Biochemist: The target is a PspA-associated domain-containing protein, or perhaps one domain of it: MIVRIFGDQQYRLDDDRHGPLNELDDAVVTAVERGDQAGYRERFDALLAFVRSNGTPLADDELIGSDVLLPPDDLTFDEAGREFNGEGLVPDPADA

The starting binder is a nanobody, numbered sequentially rather than by an antibody scheme: EVQLVESGGGLVQAGGSLRLSCVASGITIGGIMMAWYRQPPGNERDWVATIFNSQTDYADSVKGRFTVSRDNAKNTLYLQMNSLEPEDTATYYCWDNRRRIWGQGTLVTVSS

Folding the sequences together gives this model.
């Protein structure tokens, strides 16, 4: 699975990382839906940290399209309400 | 219901320019993350550019040649493509990142 973070780079994540990534995405969605600003901050930071820690950076010229686009680190809680409302940004493994 | 409709594709000679449009309905595109992708014939879909608020991000292969922008009054996303090369030949798709919705695509063919 290929994940691109806005303004950063793309990362390759092994397919067995898709489930854990989706759980982190769901945690962000839950915080946004509950109006939990502090919880959102922690969970979105954890989502990006997971990608950076478990992913292998790829150069853009490696001719691999991104499966997931994630917002920048400085995404505010209000902006997150527009981006994470509902289903989140990571597709379920069955839908990929 | 959200719909994205791309237009502006066509046949152009290498070195030429085109501007693609993506008209959105059922959603206000101001301030949300949207992107352009392209699918060359017989290949996987490749990321081209992303716009989020006033920020833009580009694939290295198109930096300096392509510009993504939007007109909130027309609810329209644009891709200005300059200095086109045969390798830019593809069907270009508009993408709503949150909703994971594609448009129907618009074909760009760049002849040498």

How does it sit?

Structural biologist: In CDR2, Thr50, Gln55 and Asp57 gather around the target's Phe6, while Phe52 and Asn53 reach its helical Glu79. Met33 of CDR1 touches the target's Phe6 and Pro71, CDR3 meets its Leu69, Asn85 and Pro91, and framework Trp47 rests on its Arg4. Nothing here is made or measured; all structures and binding effects are computed.

Biochemist: Which way does affinity shift with T50S and Q55R, both in CDR2?

Structural biologist: Upward, by prediction. Ser50 touches the target's Phe6 as threonine does. Arg55 keeps glutamine's contact with that ring, adds the target's Pro72 and Asp74 backbone, and forms salt bridges to its Asp74 and Glu79. A long cation plausibly suits this acidic patch, though the mutations aren't separated here. This mutant becomes the parent sequence.

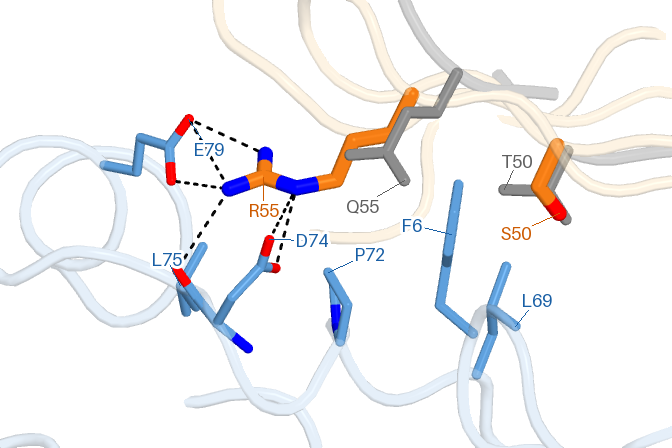
Q55R and T50S near the target's Phe6, Asp74 and Glu79, with old side chains gray, new ones orange and target residues blue. Only one of the repeated predictions is pictured each time, with dashes for its possible hydrogen bonds; the discussion ignores those that don't recur across predictions.

Biochemist: How do G30L in CDR1 and T56Y in CDR2 affect the favourability of binding?

Structural biologist: It is predicted to stay about level. Gly30's backbone hydrogen bond to the target's Arg82 disappears, and leucine finds no lasting contact. Tyr56, like threonine, only grazes the target's Phe6. Neither mutation is kept.

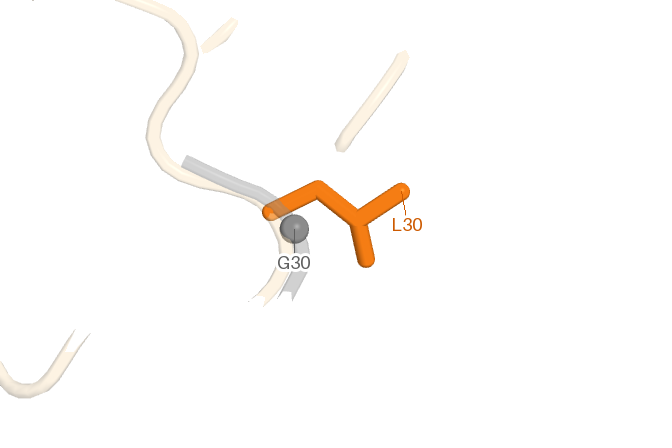
G30L, with no target residue near enough to draw.

Biochemist: If I order G30R, should it bind better or worse than the parent sequence?

Structural biologist: About the same, in the model. Arginine also gives up the bond to the target's Arg82 without a steady replacement, so that bond seems dispensable. Gly30 stays.

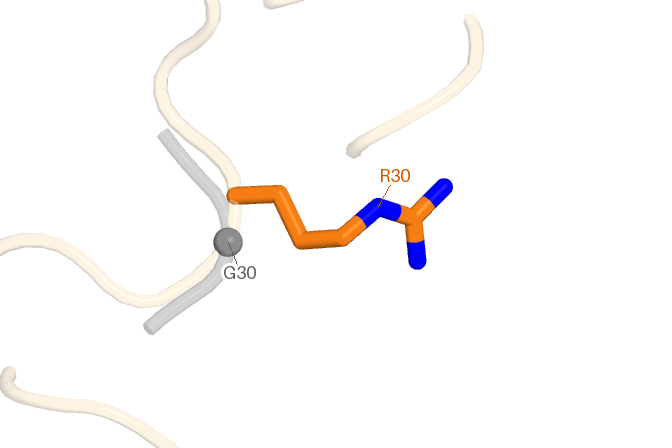
G30R, with no target residue within drawing range.

Biochemist: After A35M in CDR1 and D57Y in CDR2, does it bind more or less tightly?

Structural biologist: Far less tightly, the prediction says. In the parent sequence, Ala35 brushes the target's Leu69, and Asp57 lies against its Phe6 and hydrogen-bonds to its Gly7 backbone. The mutant can't be placed reliably, so either larger side chain could be responsible. Both are dropped.

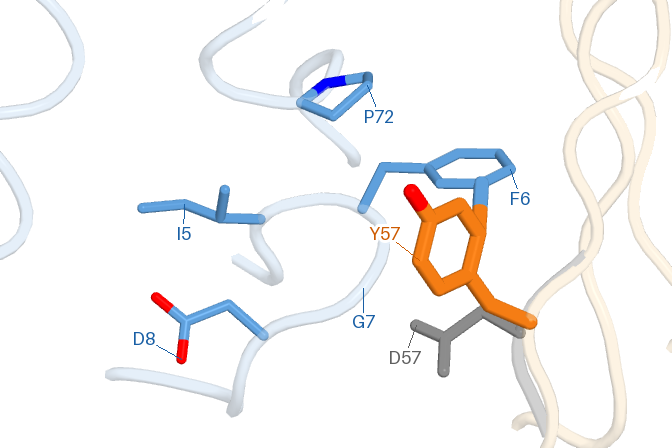
D57Y near the target's Phe6, Gly7 and Asp8.

Biochemist: Where does N97I, in CDR3, send affinity?

Structural biologist: Downward, as computed. Isoleucine still touches the target's Leu69, but it has no amide to make asparagine's hydrogen bond to that residue's backbone. The binder's Arg100 also leaves the target's Pro91. Hydrophobic contact alone appears insufficient, and Asn97 stays.

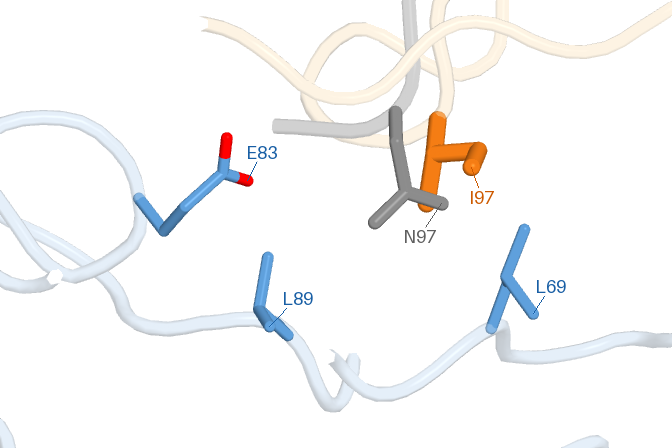
N97I among the target's Leu69, Glu83 and Leu89.

Biochemist: What do S50T and, in CDR3, R98A do to the energetics?

Structural biologist: Predicted binding becomes more favourable. The restored Thr50 still meets the target's Phe6. Ala98 keeps arginine's contact with the target's Glu83 but loses its hydrogen bonds to Asn85. The binder's Ile32, Met33 and Tyr37 gain contacts, while Arg45 and Arg55 lose some, including the bridge to the target's Glu79. Perhaps the smaller residue lets the binder resettle, but neither mutation can take sole credit. Both enter the parent sequence.

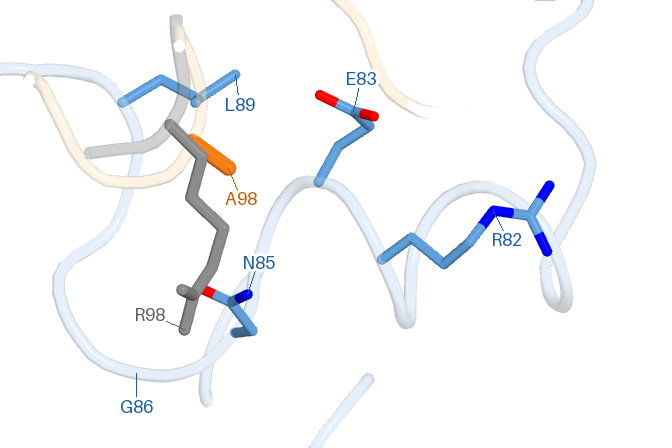
R98A beside the target's Arg82, Glu83 and Asn85.

Biochemist: Would F52L, in CDR2, be a better or worse one to order?

Structural biologist: Better, going by the prediction. Phenylalanine touches the target's Phe6, Pro72, Leu75, Glu79 and Glu83, and leucine keeps only Pro72. A few neighbouring contacts go too, but the binder's Arg55 regains the target's Glu79, and Arg100 trades a salt bridge with the target's Glu87 for a hydrogen bond to its Leu89 backbone. A leaner side chain may let the neighbours settle better. Leu52 joins the parent sequence.

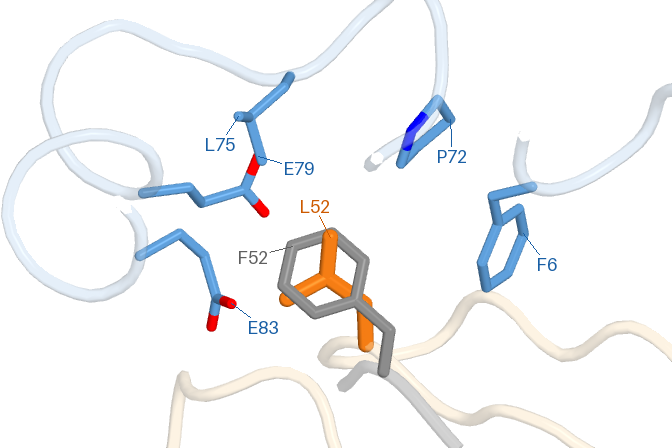
F52L by the target's Pro72, Leu75 and Glu79.

Biochemist: Is the grip tighter or looser with A35P and N97Y?

Structural biologist: Much looser, in the model. Pro35 presses on the target's Leu69, which alanine only skims. Tyr97 keeps asparagine's interactions with Leu69 and adds similar ones with the target's Leu89, while the binder's Ala98 leaves Glu83. Those contacts don't explain the drop, though proline might strain the binder's backbone. Neither is kept.

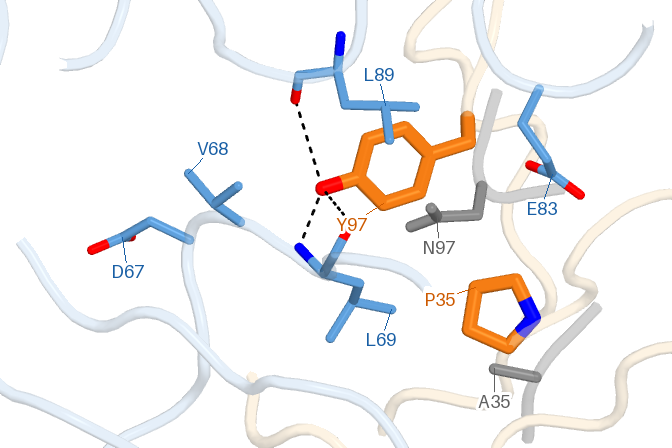
N97Y and A35P near the target's Leu69 and Leu89.

Biochemist: Which direction do you predict for G31S, in CDR1, with D57P?

Structural biologist: Steeply downward for modelled affinity. Ser31 leans on the target's Arg82, which glycine hardly reaches. Pro57 touches the target's Phe6 and Gly7 but lacks aspartate's hydrogen bond to the Gly7 backbone. I suspect that loss, although this pair can't establish it. Both are discarded.

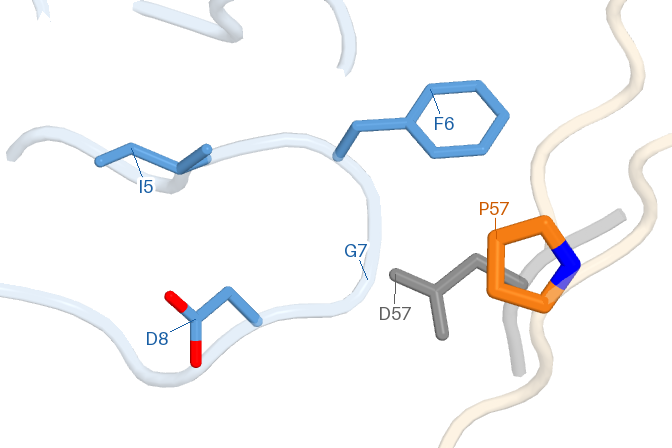
D57P next to the target's Phe6 and Gly7.

Biochemist: How does binding energy respond to N53R and T56F in CDR2?

Structural biologist: Hardly at all, as calculated. Arg53 replaces asparagine's hydrogen bond to the target's Glu79 with a salt bridge, but approaches its positive Arg82, so attraction and repulsion may cancel. Phe56 remains at the fringe of the target's Phe6, and the binder's Arg55 slips off Pro72. The parent sequence stands.

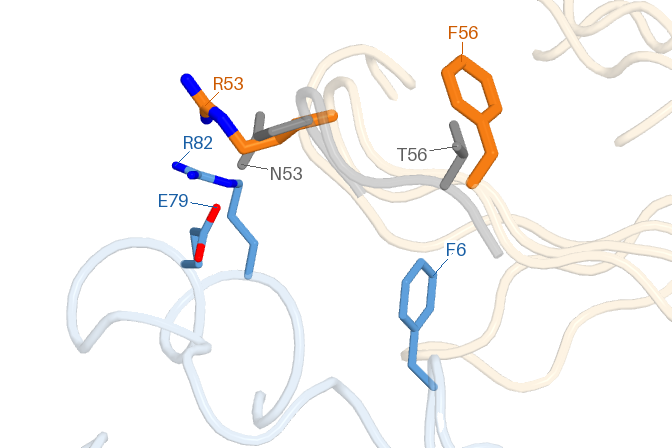
N53R and T56F with the target's Phe6, Glu79 and Arg82.

Biochemist: Suppose I order A35D with R55H. Better or worse?

Structural biologist: Far worse by prediction, with no dependable binding geometry. Aspartate would put a charge where alanine borders the target's hydrophobic Leu69. Histidine, shorter and mostly neutral, would struggle to replace arginine's bridges to the target's Asp74 and Glu79. Either could matter, and neither is kept.

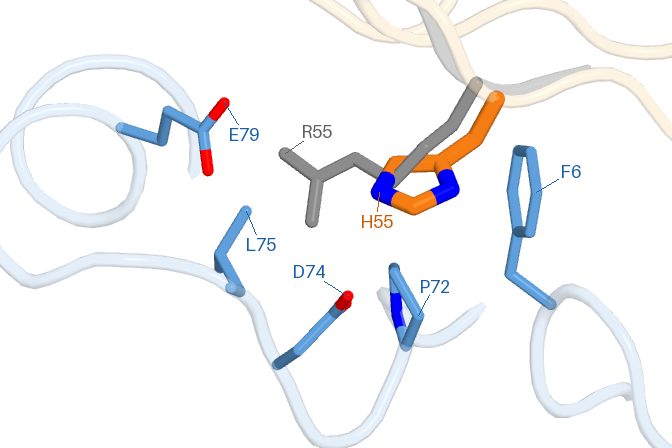
R55H near the target's Pro72, Asp74 and Glu79.

Biochemist: Does D57L by itself make binding more or less avid?

Structural biologist: Much less, the model suggests. Leucine lies against the target's Phe6 and Gly7 but cannot make aspartate's hydrogen bond to the Gly7 backbone. As a lone mutation, it argues that this polar anchor matters, which fits the tyrosine and proline mutants too. Asp57 stays.

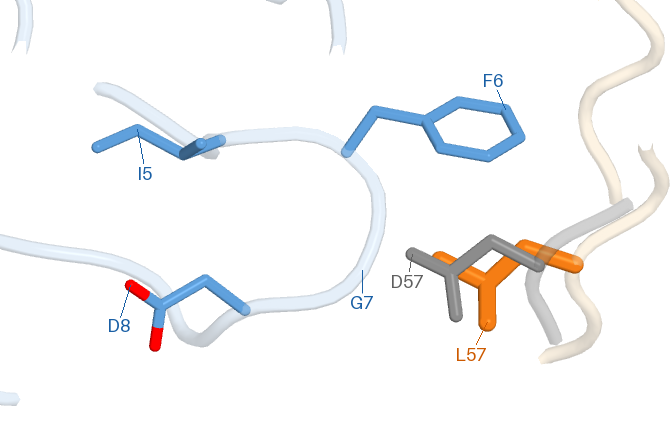
D57L alongside the target's Phe6 and Gly7.

Biochemist: Does affinity rise or fall with I32L in CDR1?

Structural biologist: Neither; it is expected to hold steady. Both isomers rest on the target's Arg82, so branching seems unimportant, and the binder's Met33 picks up Phe6 without evident benefit. Ile32 remains.

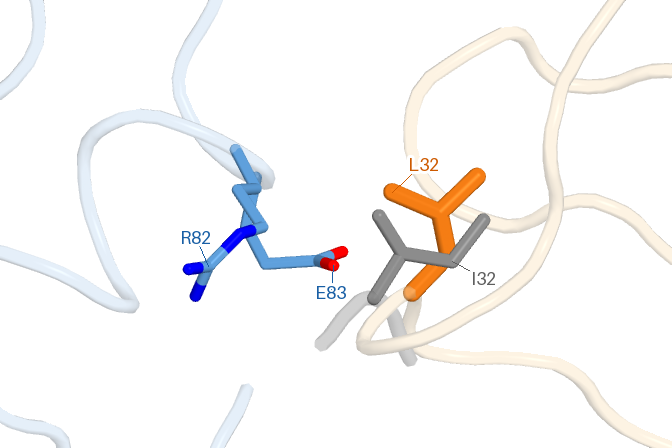
I32L by the target's Arg82 and Glu83.

Biochemist: Is binding more or less favourable with N53G?

Structural biologist: It is essentially unaffected in the prediction. Glycine gives up the hydrogen bond to the target's Glu79, while the binder's Arg100 gains a salt bridge to Glu87. Either these offset each other or the hydrogen bond contributes little. Asn53 is retained.

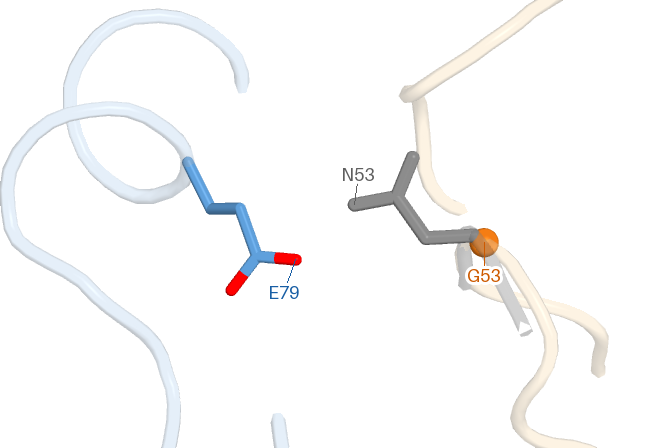
N53G near the target's Glu79.

Biochemist: How would an order of N97Y with A98L compare with the parent sequence?

Structural biologist: Predicted binding is far worse, and no convincing complex emerges. Asn97 on the target's Leu69 and Ala98 on its Glu83 both give way to bulkier residues. Crowding is plausible, but I can't assign it to either. The mutant is set aside.

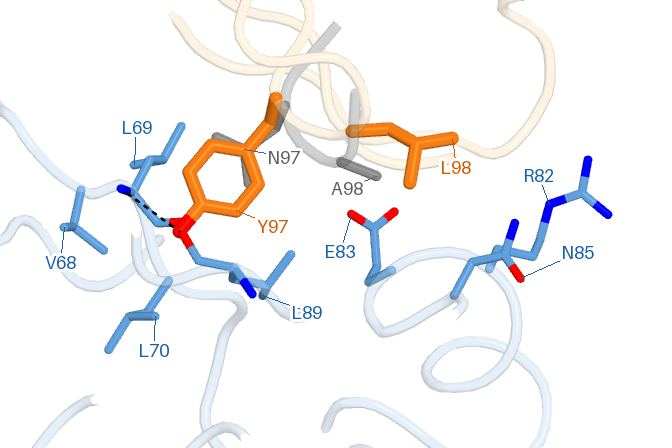
N97Y and A98L near the target's Leu69, Glu83 and Leu89.

Biochemist: After L52Y, does it hold on more or less tightly?

Structural biologist: Less tightly, as modelled. Beyond leucine's contact with the target's Pro72, tyrosine reaches Phe6 and Leu75 and hydrogen-bonds to Glu79. But the binder's Arg55 loses its bridge to Glu79, and Arg100 its bond to the target's Leu89. As with phenylalanine, a ring may gain contacts at its neighbours' expense. Leu52 stays.

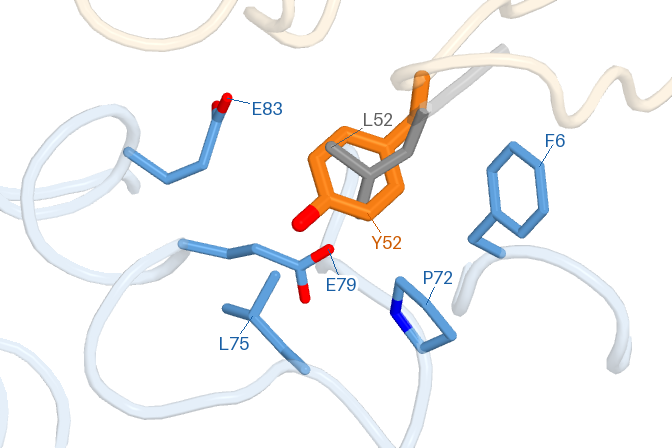
L52Y among the target's Phe6, Pro72, Leu75 and Glu79.

Biochemist: Which way does affinity move with T50W and N97I?

Structural biologist: Sharply down, by prediction. Trp50 extends threonine's contact with the target's Phe6 to Pro72, while the binder's Leu52 loses Pro72 and Arg55 loses Phe6, as if displaced. Ile97 touches the target's Phe6 and Leu69 but again lacks the backbone hydrogen bond. N97I is unfavourable alone in an earlier parent sequence, so tryptophan's share is uncertain. Neither is kept.

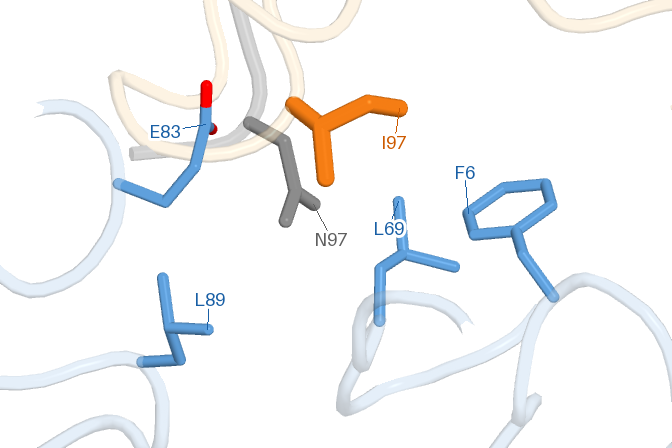
N97I near the target's Phe6 and Leu69.

Biochemist: How do T50Y and N53K affect the favourability of binding?

Structural biologist: It falls a long way in the calculation. Tyr50 keeps threonine's contact with the target's Phe6, adds Leu69, and hydrogen-bonds to the Phe6 and Gly7 backbone. Lys53 swaps a hydrogen bond for a salt bridge to the target's Glu79 but nears its Arg82, and the binder's Arg55 leaves Pro72. Since arginine at 53 is tolerated with similar contacts, I suspect tyrosine's bulk, though it isn't isolated. Both are dropped.

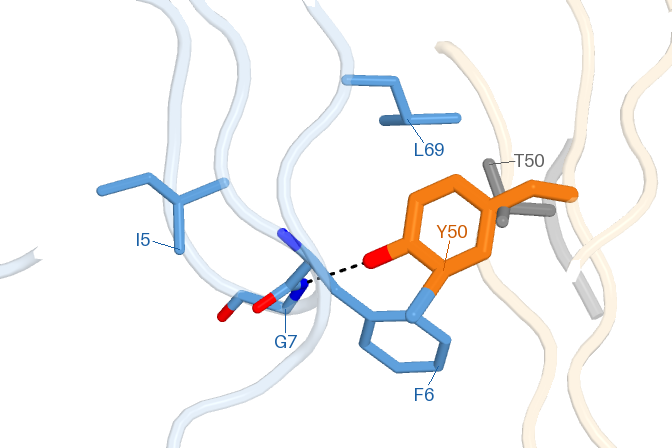
T50Y beside the target's Phe6, Gly7 and Leu69.

Biochemist: Which design is best overall?

Structural biologist: The one carrying F52L, Q55R and R98A, with Thr50 restored. It is predicted to bind far better than the start, with moderate confidence in the interface. Its sequence is: EVQLVESGGGLVQAGGSLRLSCVASGITIGGIMMAWYRQPPGNERDWVATILNSRTDYADSVKGRFTVSRDNAKNTLYLQMNSLEPEDTATYYCWDNARRIWGQGTLVTVSS

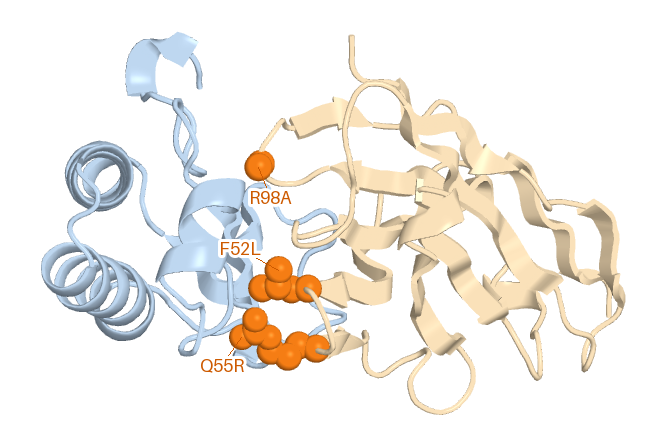
The whole final complex, with the target pale blue, the binder pale orange and side chains that differ from the start as orange spheres.

Biochemist: So what does this target want from a binder?

Structural biologist: The predictions favor two polar anchors on the target's backbone: Asp57 to Gly7 and Asn97 to Leu69. They also favor Arg55 reaching the target's acidic Asp74 and Glu79, and modest side chains nearby: Thr50 on its Phe6, Leu52 on its Pro72 and Ala98 on its Glu83. The support for 50, 55 and 98 comes from paired mutations. The binder's Met33, Trp47 and Arg100 also contact the target but are never varied, while positions 30, 32, 53 and 56 tolerate the changes tried.

The models argue against hydrophobic replacements for either anchor and against an aromatic ring at 52. Bulk at 50 and substitutions for Ala35 look risky too, though they appear only alongside other mutations. On this surface, extra contacts alone do not mean better predicted binding.